A helix-borne methionine, grouped with a leucine, a tyrosine and a phenylalanine, marked the site on carbonic anhydrase against which a series of nanobody mutants was compared. All structures and outcomes were computed from models of the binding interface, and none was measured.

Target sequence: MNLEDYAEGNQLFKSYFKKNKESLLKLVTSGQSPKALFIGCSDSRVIPDLMVQSDPGDLFVIRNVGNFVPPYKPDEDFHATASGIEYAVSILKVKEVIICGHTHCGACSSLYEEIDDPSLIHTKKWLELGKSAKTSAILSLGVNAPKEELLRLTEKLSIMKQIDNLLTYPIIKARFEAGTLSIHGWYYDIETGNIDYYNAETCEFLPLKDLVQTSDNL

Starting nanobody: EVQLVESGGGLVQPGGSLTLSCAASGFTVSDQDDAWYRQAPGKKRELVAGILATRWPIYMDSVKGRFTISRDNAKNSVYLQMNSLRAEDTAVYYCATVQDPPGSDSIELPLLWGQGTLVTVSS

A model of the two together, with the target as the first chain:
């Protein structure tokens, strides 16, 4: 896709804008009030709003390499993921946080490779946030397990580690314990489009469609 | 000074039960992946059960439904409840904890080991 294709795509999008203009402009006058914070991977095959058919204003979206959440560190450095979390939770007051990993995650596969390239200094450091998931997968399956099995498990275990890191944020922990914030682990399959959610009672990922059958509509 | 100390091994009849304990000092067990391994004479040490920092339990196939791994955070301890014991469960059982320093790129498991406790299942 070249720049002219982007320009044409934007012209086609303006038809959608005109058709939905009243609701879109209401977001300007009233401000956004998203229902959830969605933390997903920057992988170009993962498109949060498309995956759940949400409208503009429904999701506050953070994307990064590997859908990672750094632990809380009030060190006065620039923190894109942490600032987005705080903005969504404390300013926008979302009631849901979704950490969504996916199959065939490039960040998770990179955990199994040596990175010596000096042009990747920040990437190498960032990937440390997934290292414990790799270690847990190797513990679970053994070092000689098939690579595909290790990668799929690493992706799932990383979601759980990122949830634990999310809970190191004081406002997150307080609202989670008070019951005013819900936290969800999702696993998106890029080959089927299916989403599984983590059920902490059974320690397994289950089809998201099962929530439609068993959940309240609230 | 980081340490793991196992206890609770002994002689038991087939079909019997035993509880192994692993007391940790110098670190918090719930922050780590913890595991029980066993080694029978002439065999390689093998994973029996694990409990991840994320609280996810894992079991080898031959012990599923018979063994249960757990933690007691107040006592900083990991337990293995072994039920319906069989002769092939005879081994030295080792408590282990992943001690993975930041910045390491090794694919080897950096395990801290206890001293082992002998379990003998015999009539």
């Amino acid at each position: 896709m070249n720049l002219e294709d982007y320009a044409e795509g934007n012209q086609l999008f303006k038809s959608y804008f005109k058709k939905n203009k009243e609701s879109l402009l209401k977001l300007v006058t009233s401000g956004q009030s998203p229902k959830a914070l969605f933390i997903g991977c920057s992988d170009s095959r993962v498109i949060p709003d498309l995956m759940v058919q949400s409208d503009p204003g429904d999701l506050f979206v953070i994307r990064n390499v590997g859908n990672f959440v750094p632990p809380y560190k009030p060190d006065e450095d620039f923190h894109a993921t942490a600032s987005g979390i705080e903005y969504a939770v404390s300013i926008l007051k979302v009631k849901e946080v979704i950490i969504c990993g996916h199959t065939h995650c490039g960040a998770c596969s990179s955990l199994y490779e040596e990175i010596d390239d000096p042009s990747l200094i920040h990437t190498k450091k960032w990937l440390e946030l997934g290292k414990s998931a790799k270690t847990s997968a190797i513990l679970s399956l053994g070092v000689n397990a098939p690579k595909e099995e290790l990668l799929r498990l690493t992706e799932k275990l990383s979601i759980m580690k990122q949830i634990d890191n999310l809970l190191t944020y004081p406002i997150i922990k307080a609202r989670f314990e008070a019951g005013t914030l819900s936290i969800h682990g999702w696993y998106y399959d890029i080959e089927t489009g299916n989403i599984d959610y983590y059920n902490a009672e059974t320690c397994e990922f289950l089809p998201l469609k099962d929530l439609v059958q068993t959940s309240d509509n609230l | 000074e980081v340490q793991l100390v196992e206890s609770g091994g002994g002689l038991v009849q087939p079909g019997g039960s035993l509880t192994l304990s692993c007391a940790a000092s110098g670190f918090t067990v719930s922050d780590q992946d913890d595991a029980w391994y066993r080694q029978a004479p002439g065999k390689k040490r093998e994973l029996v059960a694990g409990i991840l920092a994320t609280r996810w339990p894992i079991y080898m196939d031959s012990v599923k439904g018979r063994f249960t791994i757990s933690r007691d955070n107040a006592k900083n301890s990991v337990y293995l409840q072994m039920n319906s014991l069989r002769a092939e469960d005879t081994a030295v059982y080792y408590c282990a904890t992943v001690q993975d320093p930041p910045g390491s790129d090794s694919i080897e498991l950096p395990l801290l080991w206890g001293q082992g406790t002998l379990v003998t299942v015999s009539s």

Each mutant was built on, and compared with, the best design so far, called the parent sequence. Edited residues belong to the binder and their contact partners to the target. Numbering is sequential along each chain and follows no antibody scheme.

The first mutant carried Asp33→Val + Asp100→Val + Asp105→Ala. In CDR1, Asp33 had hydrogen-bonded to Ser136 and touched Leu139; in CDR3, Asp100 had formed a salt bridge with Lys131, and Asp105 had lain near Glu114. Predicted affinity increased greatly, and this became the parent sequence. Val33 rested against Ser132, Thr135 and Ser136, Val100 against Thr135, and Ala105 against Glu113 and Glu114. Relief of charge repulsion and added nonpolar contact probably outweighed the lost salt bridge, although no edit was tested alone.

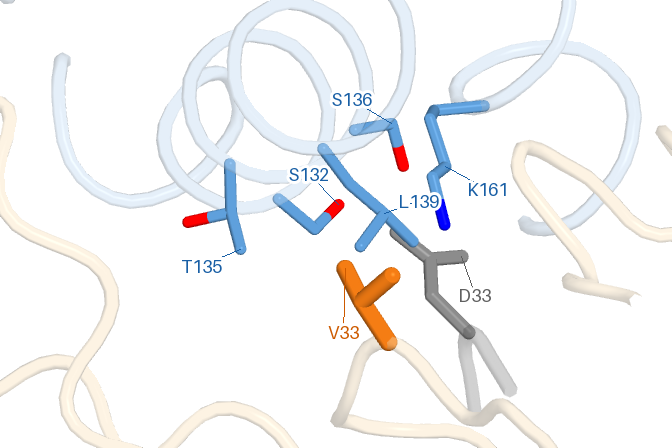
Asp33→Val, with the old side chain gray, the new one orange and target residues, including Ser132, Thr135 and Ser136, blue. Here and below, any dashes link polar atoms that lie close in one sampled model; the description keeps to bonds found in a majority of the models.

In Trp56→Arg + Ser104→Lys + Ile107→Leu, the CDR2 tryptophan had nestled among Leu153, Lys156, Leu157, Met160, Tyr198 and Phe205. In CDR3, Ser104 had made a backbone hydrogen bond with Lys134, and Ile107 had touched Tyr112 and Ile138. The modelled interface deteriorated severely. No reliable binding geometry emerged, plausibly because charged arginine suited the largely hydrophobic patch poorly.

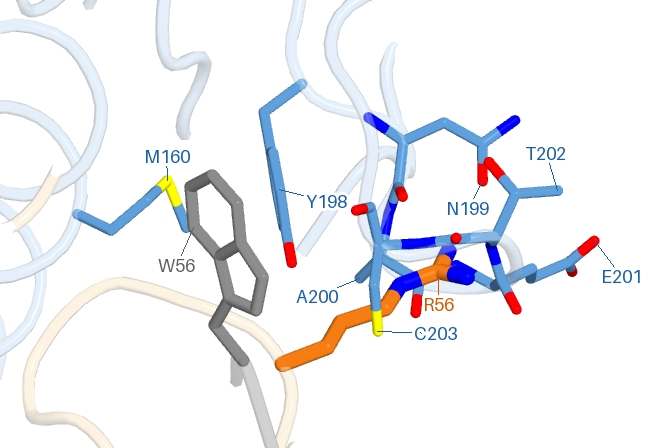
Trp56→Arg overlaid on the parent's pose, near target Met160, Tyr198 and Cys203.

Thr54→Lys + Val98→Asn + Leu109→Ser altered a CDR2 threonine hydrogen-bonded to Asp164, a CDR3 valine on Thr135 and a CDR3 leucine on Ile138 and Leu139. The mutant was predicted to bind far more weakly and could not be placed with confidence. Polar side chains at 98 and 109 may have left the target helix without nonpolar cover.

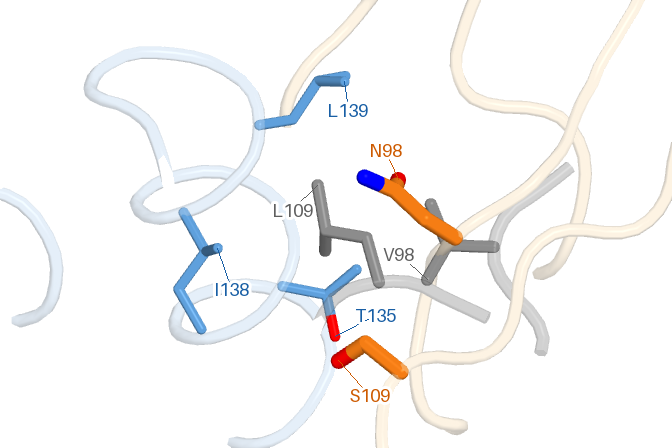
Leu109→Ser + Val98→Asn overlaid on the parent's pose, beside target Thr135, Ile138 and Leu139.

Next came Leu52→Phe + Pro57→Asn + Ile107→Met. In CDR2, Leu52 had lain against Ser136, Ser140 and Leu157, and Pro57 against Cys203; Ile107 had met Tyr112 and Ile138. Predicted affinity decreased sharply. Phe52 additionally reached Leu139 and Met107 reached Val143, but Asn57 held no lasting contact. Losing proline's packing and rigidity may have cost more than the new contacts supplied.

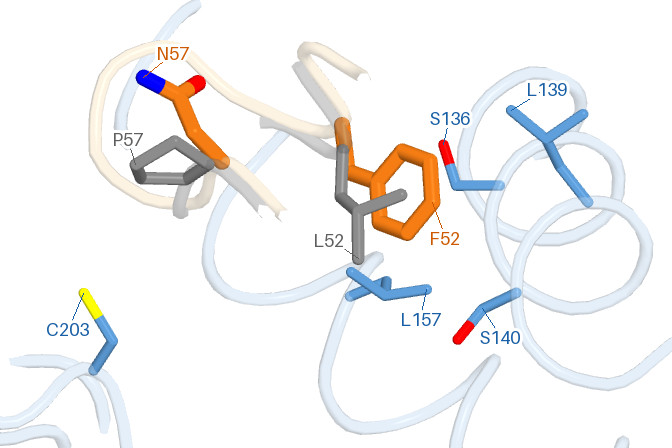
Leu52→Phe + Pro57→Asn with target Ser136, Leu139, Leu157 and Cys203.

Ser104→Gly + Ile107→Leu changed the serine bonded to Lys134 and the isoleucine beside Tyr112 and Ile138. The modelled interface deteriorated markedly. Those contacts survived and Leu107 added Val143, but binder Val33 and Leu52 lost interactions with Ser136. Local contacts did not explain the result; glycine's flexibility or leucine's different branching may have shifted the binder.

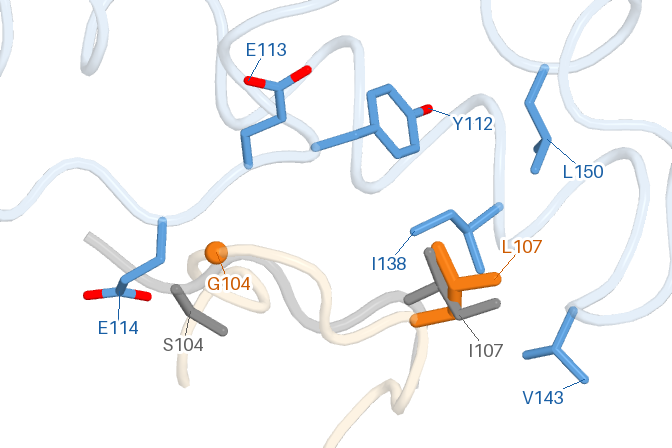
Ile107→Leu + Ser104→Gly with target Tyr112, Glu114, Ile138 and Val143.

Before the edits Leu52→Ile + Arg55→Ile + Pro102→Trp, Leu52 had made backbone hydrogen bonds with Ser136 and Lys161, and its CDR2 neighbour Arg55 with Tyr198, while Pro102 in CDR3 had grazed Glu128 and Lys131. Binding was predicted to be much weaker, and the orientation was uncertain. Branching near the CDR2 backbone or a bulky tryptophan could have distorted the loops.

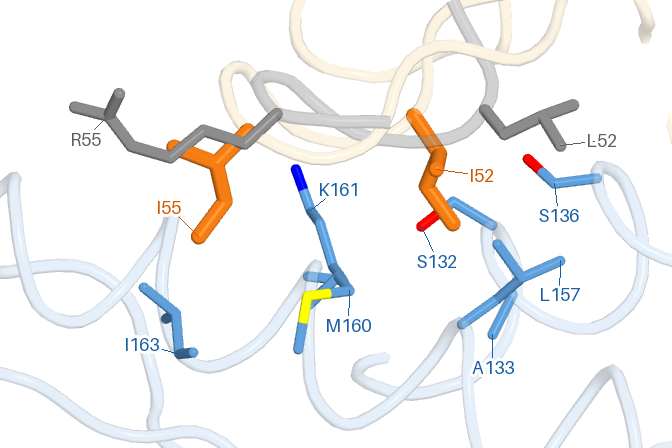
Leu52→Ile + Arg55→Ile with target Ser136, Leu157, Met160 and Lys161.

Leu52→Lys + Trp56→Val + Ser106→Gln replaced the CDR2 side chains that shared Leu157, along with a CDR3 serine that had a backbone hydrogen bond with Lys134. A large decrease in predicted affinity followed, with no dependable pose. Adding charge while removing aromatic surface probably undermined hydrophobic packing.

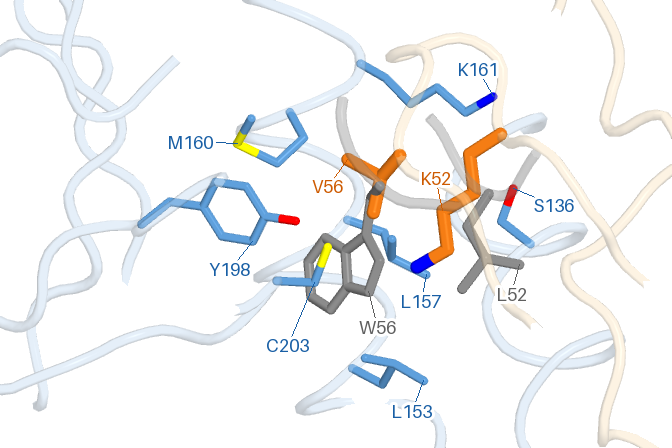
Trp56→Val + Leu52→Lys overlaid on the parent's pose, near target Ser136, Leu157, Met160 and Tyr198.

Val100→Asp + Pro101→Asp + Gly103→Asp fell within CDR3, where Val100 had rested on Thr135, Pro101 had brushed Lys131, and Gly103 had skimmed Glu114 and Lys131. The mutant was predicted to bind much more weakly. Asp101 gained a backbone hydrogen bond with Lys131, but Asp100 left Thr135 and Asp103 sat near Glu114, suggesting lost packing and renewed repulsion.

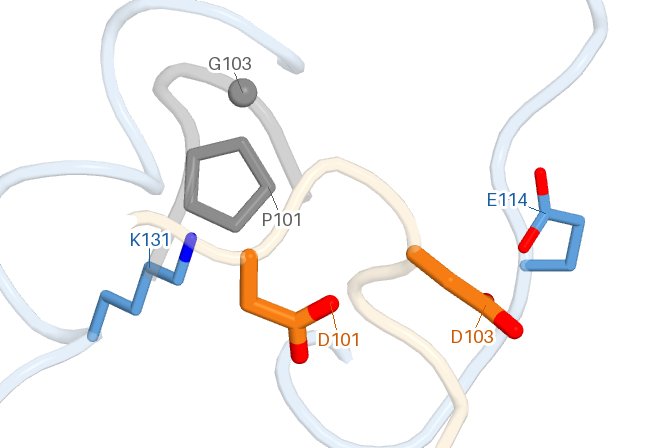
Gly103→Asp + Pro101→Asp near target Glu114 and Lys131, with the parent overlaid on the mutant's pose.

In Leu52→His + Arg55→Phe + Val100→Thr, the leucine had contacted Ser136, Ser140 and Leu157, the arginine Tyr198 and Leu218, and the valine Thr135. The modelled interface deteriorated greatly. His52 touched only Ser132, Thr100 met Lys131, and Phe55 spread across a surface including Ser136, Leu157 and Met160. Phenylalanine appeared to occupy part of leucine's former place, implying an unfavourable rearrangement of CDR2.

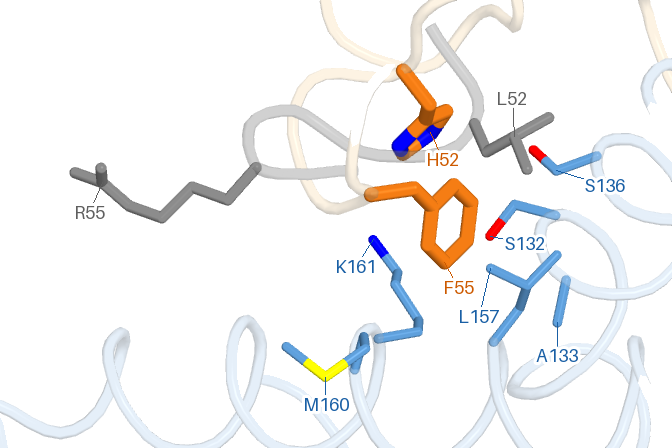
Arg55→Phe + Leu52→His near target Ser132, Ser136, Leu157 and Met160, with the parent overlaid on the mutant's pose.

Asp34→Asn + Thr54→Glu + Gln99→Ser involved CDR1 and CDR3 residues without stable partners, plus the threonine hydrogen-bonded to Asp164. This mutant was predicted to bind more tightly and became the parent sequence. Asn34 still lacked a steady partner, Ser99 grazed Thr135, and Glu54 kept the backbone hydrogen bond with Asp164 but not the side-chain one. These contacts did not explain the gain, particularly with one acid placed beside another.

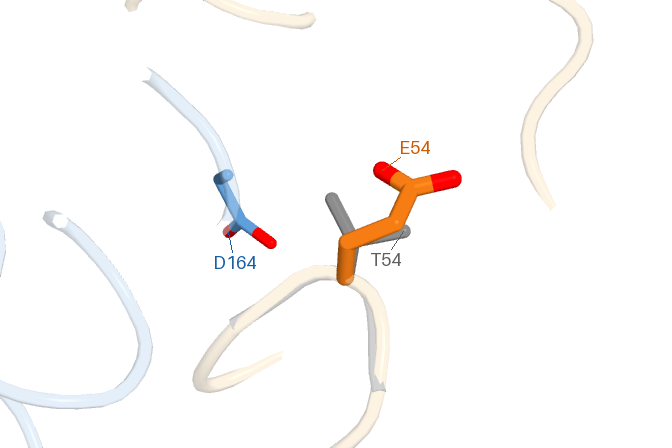
Thr54→Glu beside target Asp164.

Pro110→Asn + Leu111→Tyr changed two CDR3 residues that had made no persistent contact. The modelled interface improved, and both edits joined the parent sequence. Asn110 remained unengaged and Tyr111 only brushed Leu139. Elsewhere, binder Ser104 gained a hydrogen bond to Glu114 and binder Leu109 reached Thr135, so the benefit may have come indirectly through loop shape.

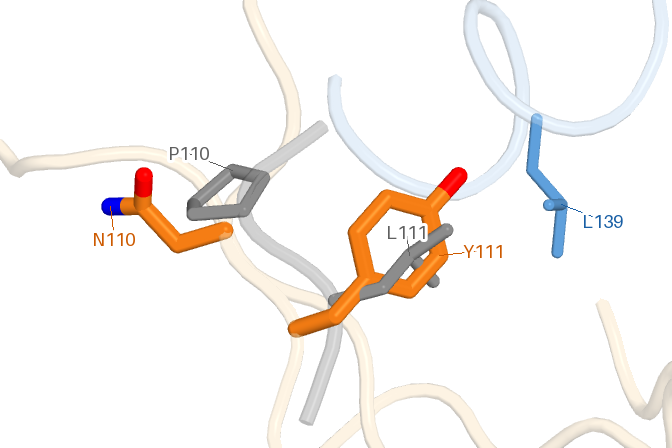
Leu111→Tyr + Pro110→Asn with target Leu139.

Trp56→Gln + Ala105→Arg replaced the tryptophan in the Met160 patch and the alanine against Glu113 and Glu114. Predicted affinity decreased steeply. Arg105 retained Glu114 without forming a salt bridge, Gln56 met the patch only faintly, and binder Leu52 lost its backbone hydrogen bonds. Smaller, polar glutamine probably could not substitute for the broad indole ring.

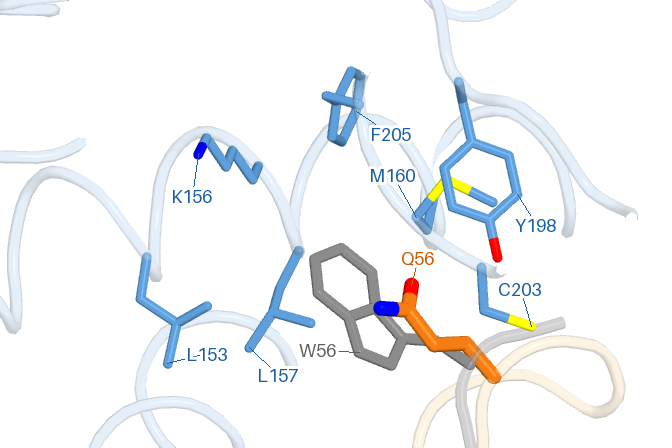
Trp56→Gln among target Leu153, Leu157, Met160, Tyr198 and Phe205.

For Ala53→Thr + Ser104→Gly + Ile107→Thr, the CDR2 alanine had touched Met160 and Lys161, the serine had bonded with Glu114 and Lys134, and the isoleucine had covered Tyr112, Ile138 and Val143. The mutant was predicted to bind far more weakly. Thr53 hydrogen-bonded to Asp164 and Thr107 to the Val143 backbone, but Gly104 lost Glu114 and binder Leu52 shifted. The new polar bonds apparently failed to repay the disturbed packing.

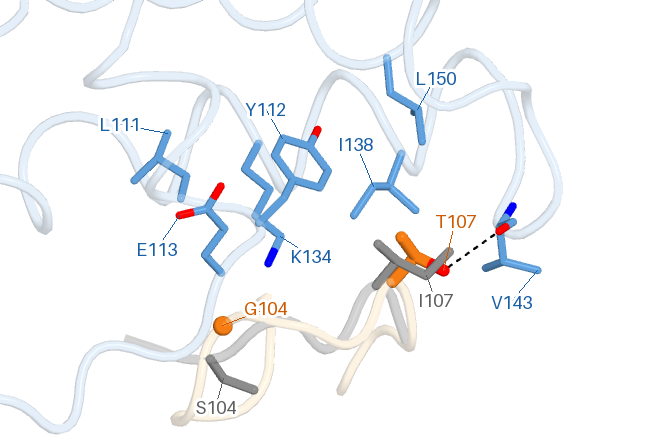
Ser104→Gly + Ile107→Thr with target Tyr112, Lys134, Ile138 and Val143.

Trp56→Ala + Ile107→Met altered the residues covering the patches around target Met160 and Ile138, respectively. The modelled interface deteriorated substantially. Met107 kept isoleucine's partners, whereas Ala56 reached only Met160, and binder Leu52 again lost its backbone bonds. Removal of the aromatic ring was the likelier cause, although the edits were not separated.

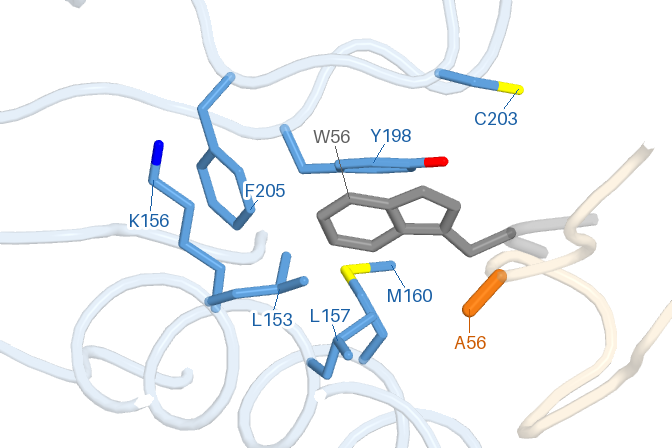
Trp56→Ala among target Leu153, Leu157, Met160, Tyr198 and Phe205.

The best design combined Asp33→Val + Asp34→Asn + Thr54→Glu + Gln99→Ser + Asp100→Val + Asp105→Ala + Pro110→Asn + Leu111→Tyr. It was predicted to bind far more tightly than the start, with a confidently modelled interface.

Final sequence: EVQLVESGGGLVQPGGSLTLSCAASGFTVSDQVNAWYRQAPGKKRELVAGILAERWPIYMDSVKGRFTISRDNAKNSVYLQMNSLRAEDTAVYYCATVSVPPGSASIELNYLWGQGTLVTVSS

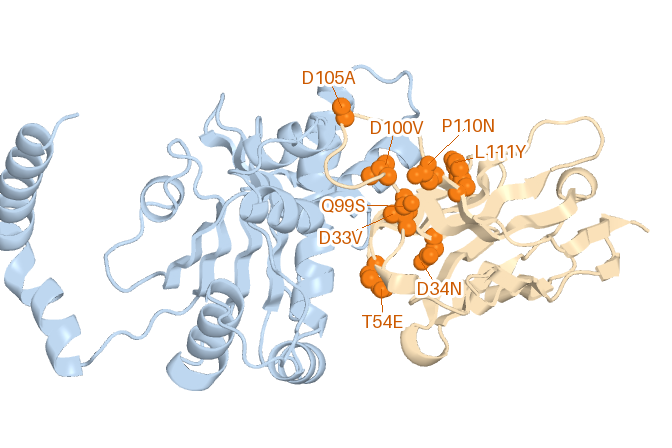
The final complex, with the target pale blue, the binder pale orange and side chains differing from the start as orange spheres.

Because edits came in groups, preferences at single positions remained inferences. In CDR2, the predictions favoured a large aromatic, Trp56, on the target's Met160 patch, supported by aliphatic Leu52 on Leu157, small Ala53 on Met160, Pro57 on Cys203 and cationic Arg55 paired with Asp164. Along the target helix from Lys131 to Leu139, they favoured aliphatic binder residues: valines at 33, 98 and 100, Ile107 and Leu109. Near target Glu114, they favoured small, uncharged Ser104 and Ala105. They disfavoured designs that placed acids near Glu114, replaced Trp56, Leu52 or Ile107, or made the nonpolar CDR3 contacts polar.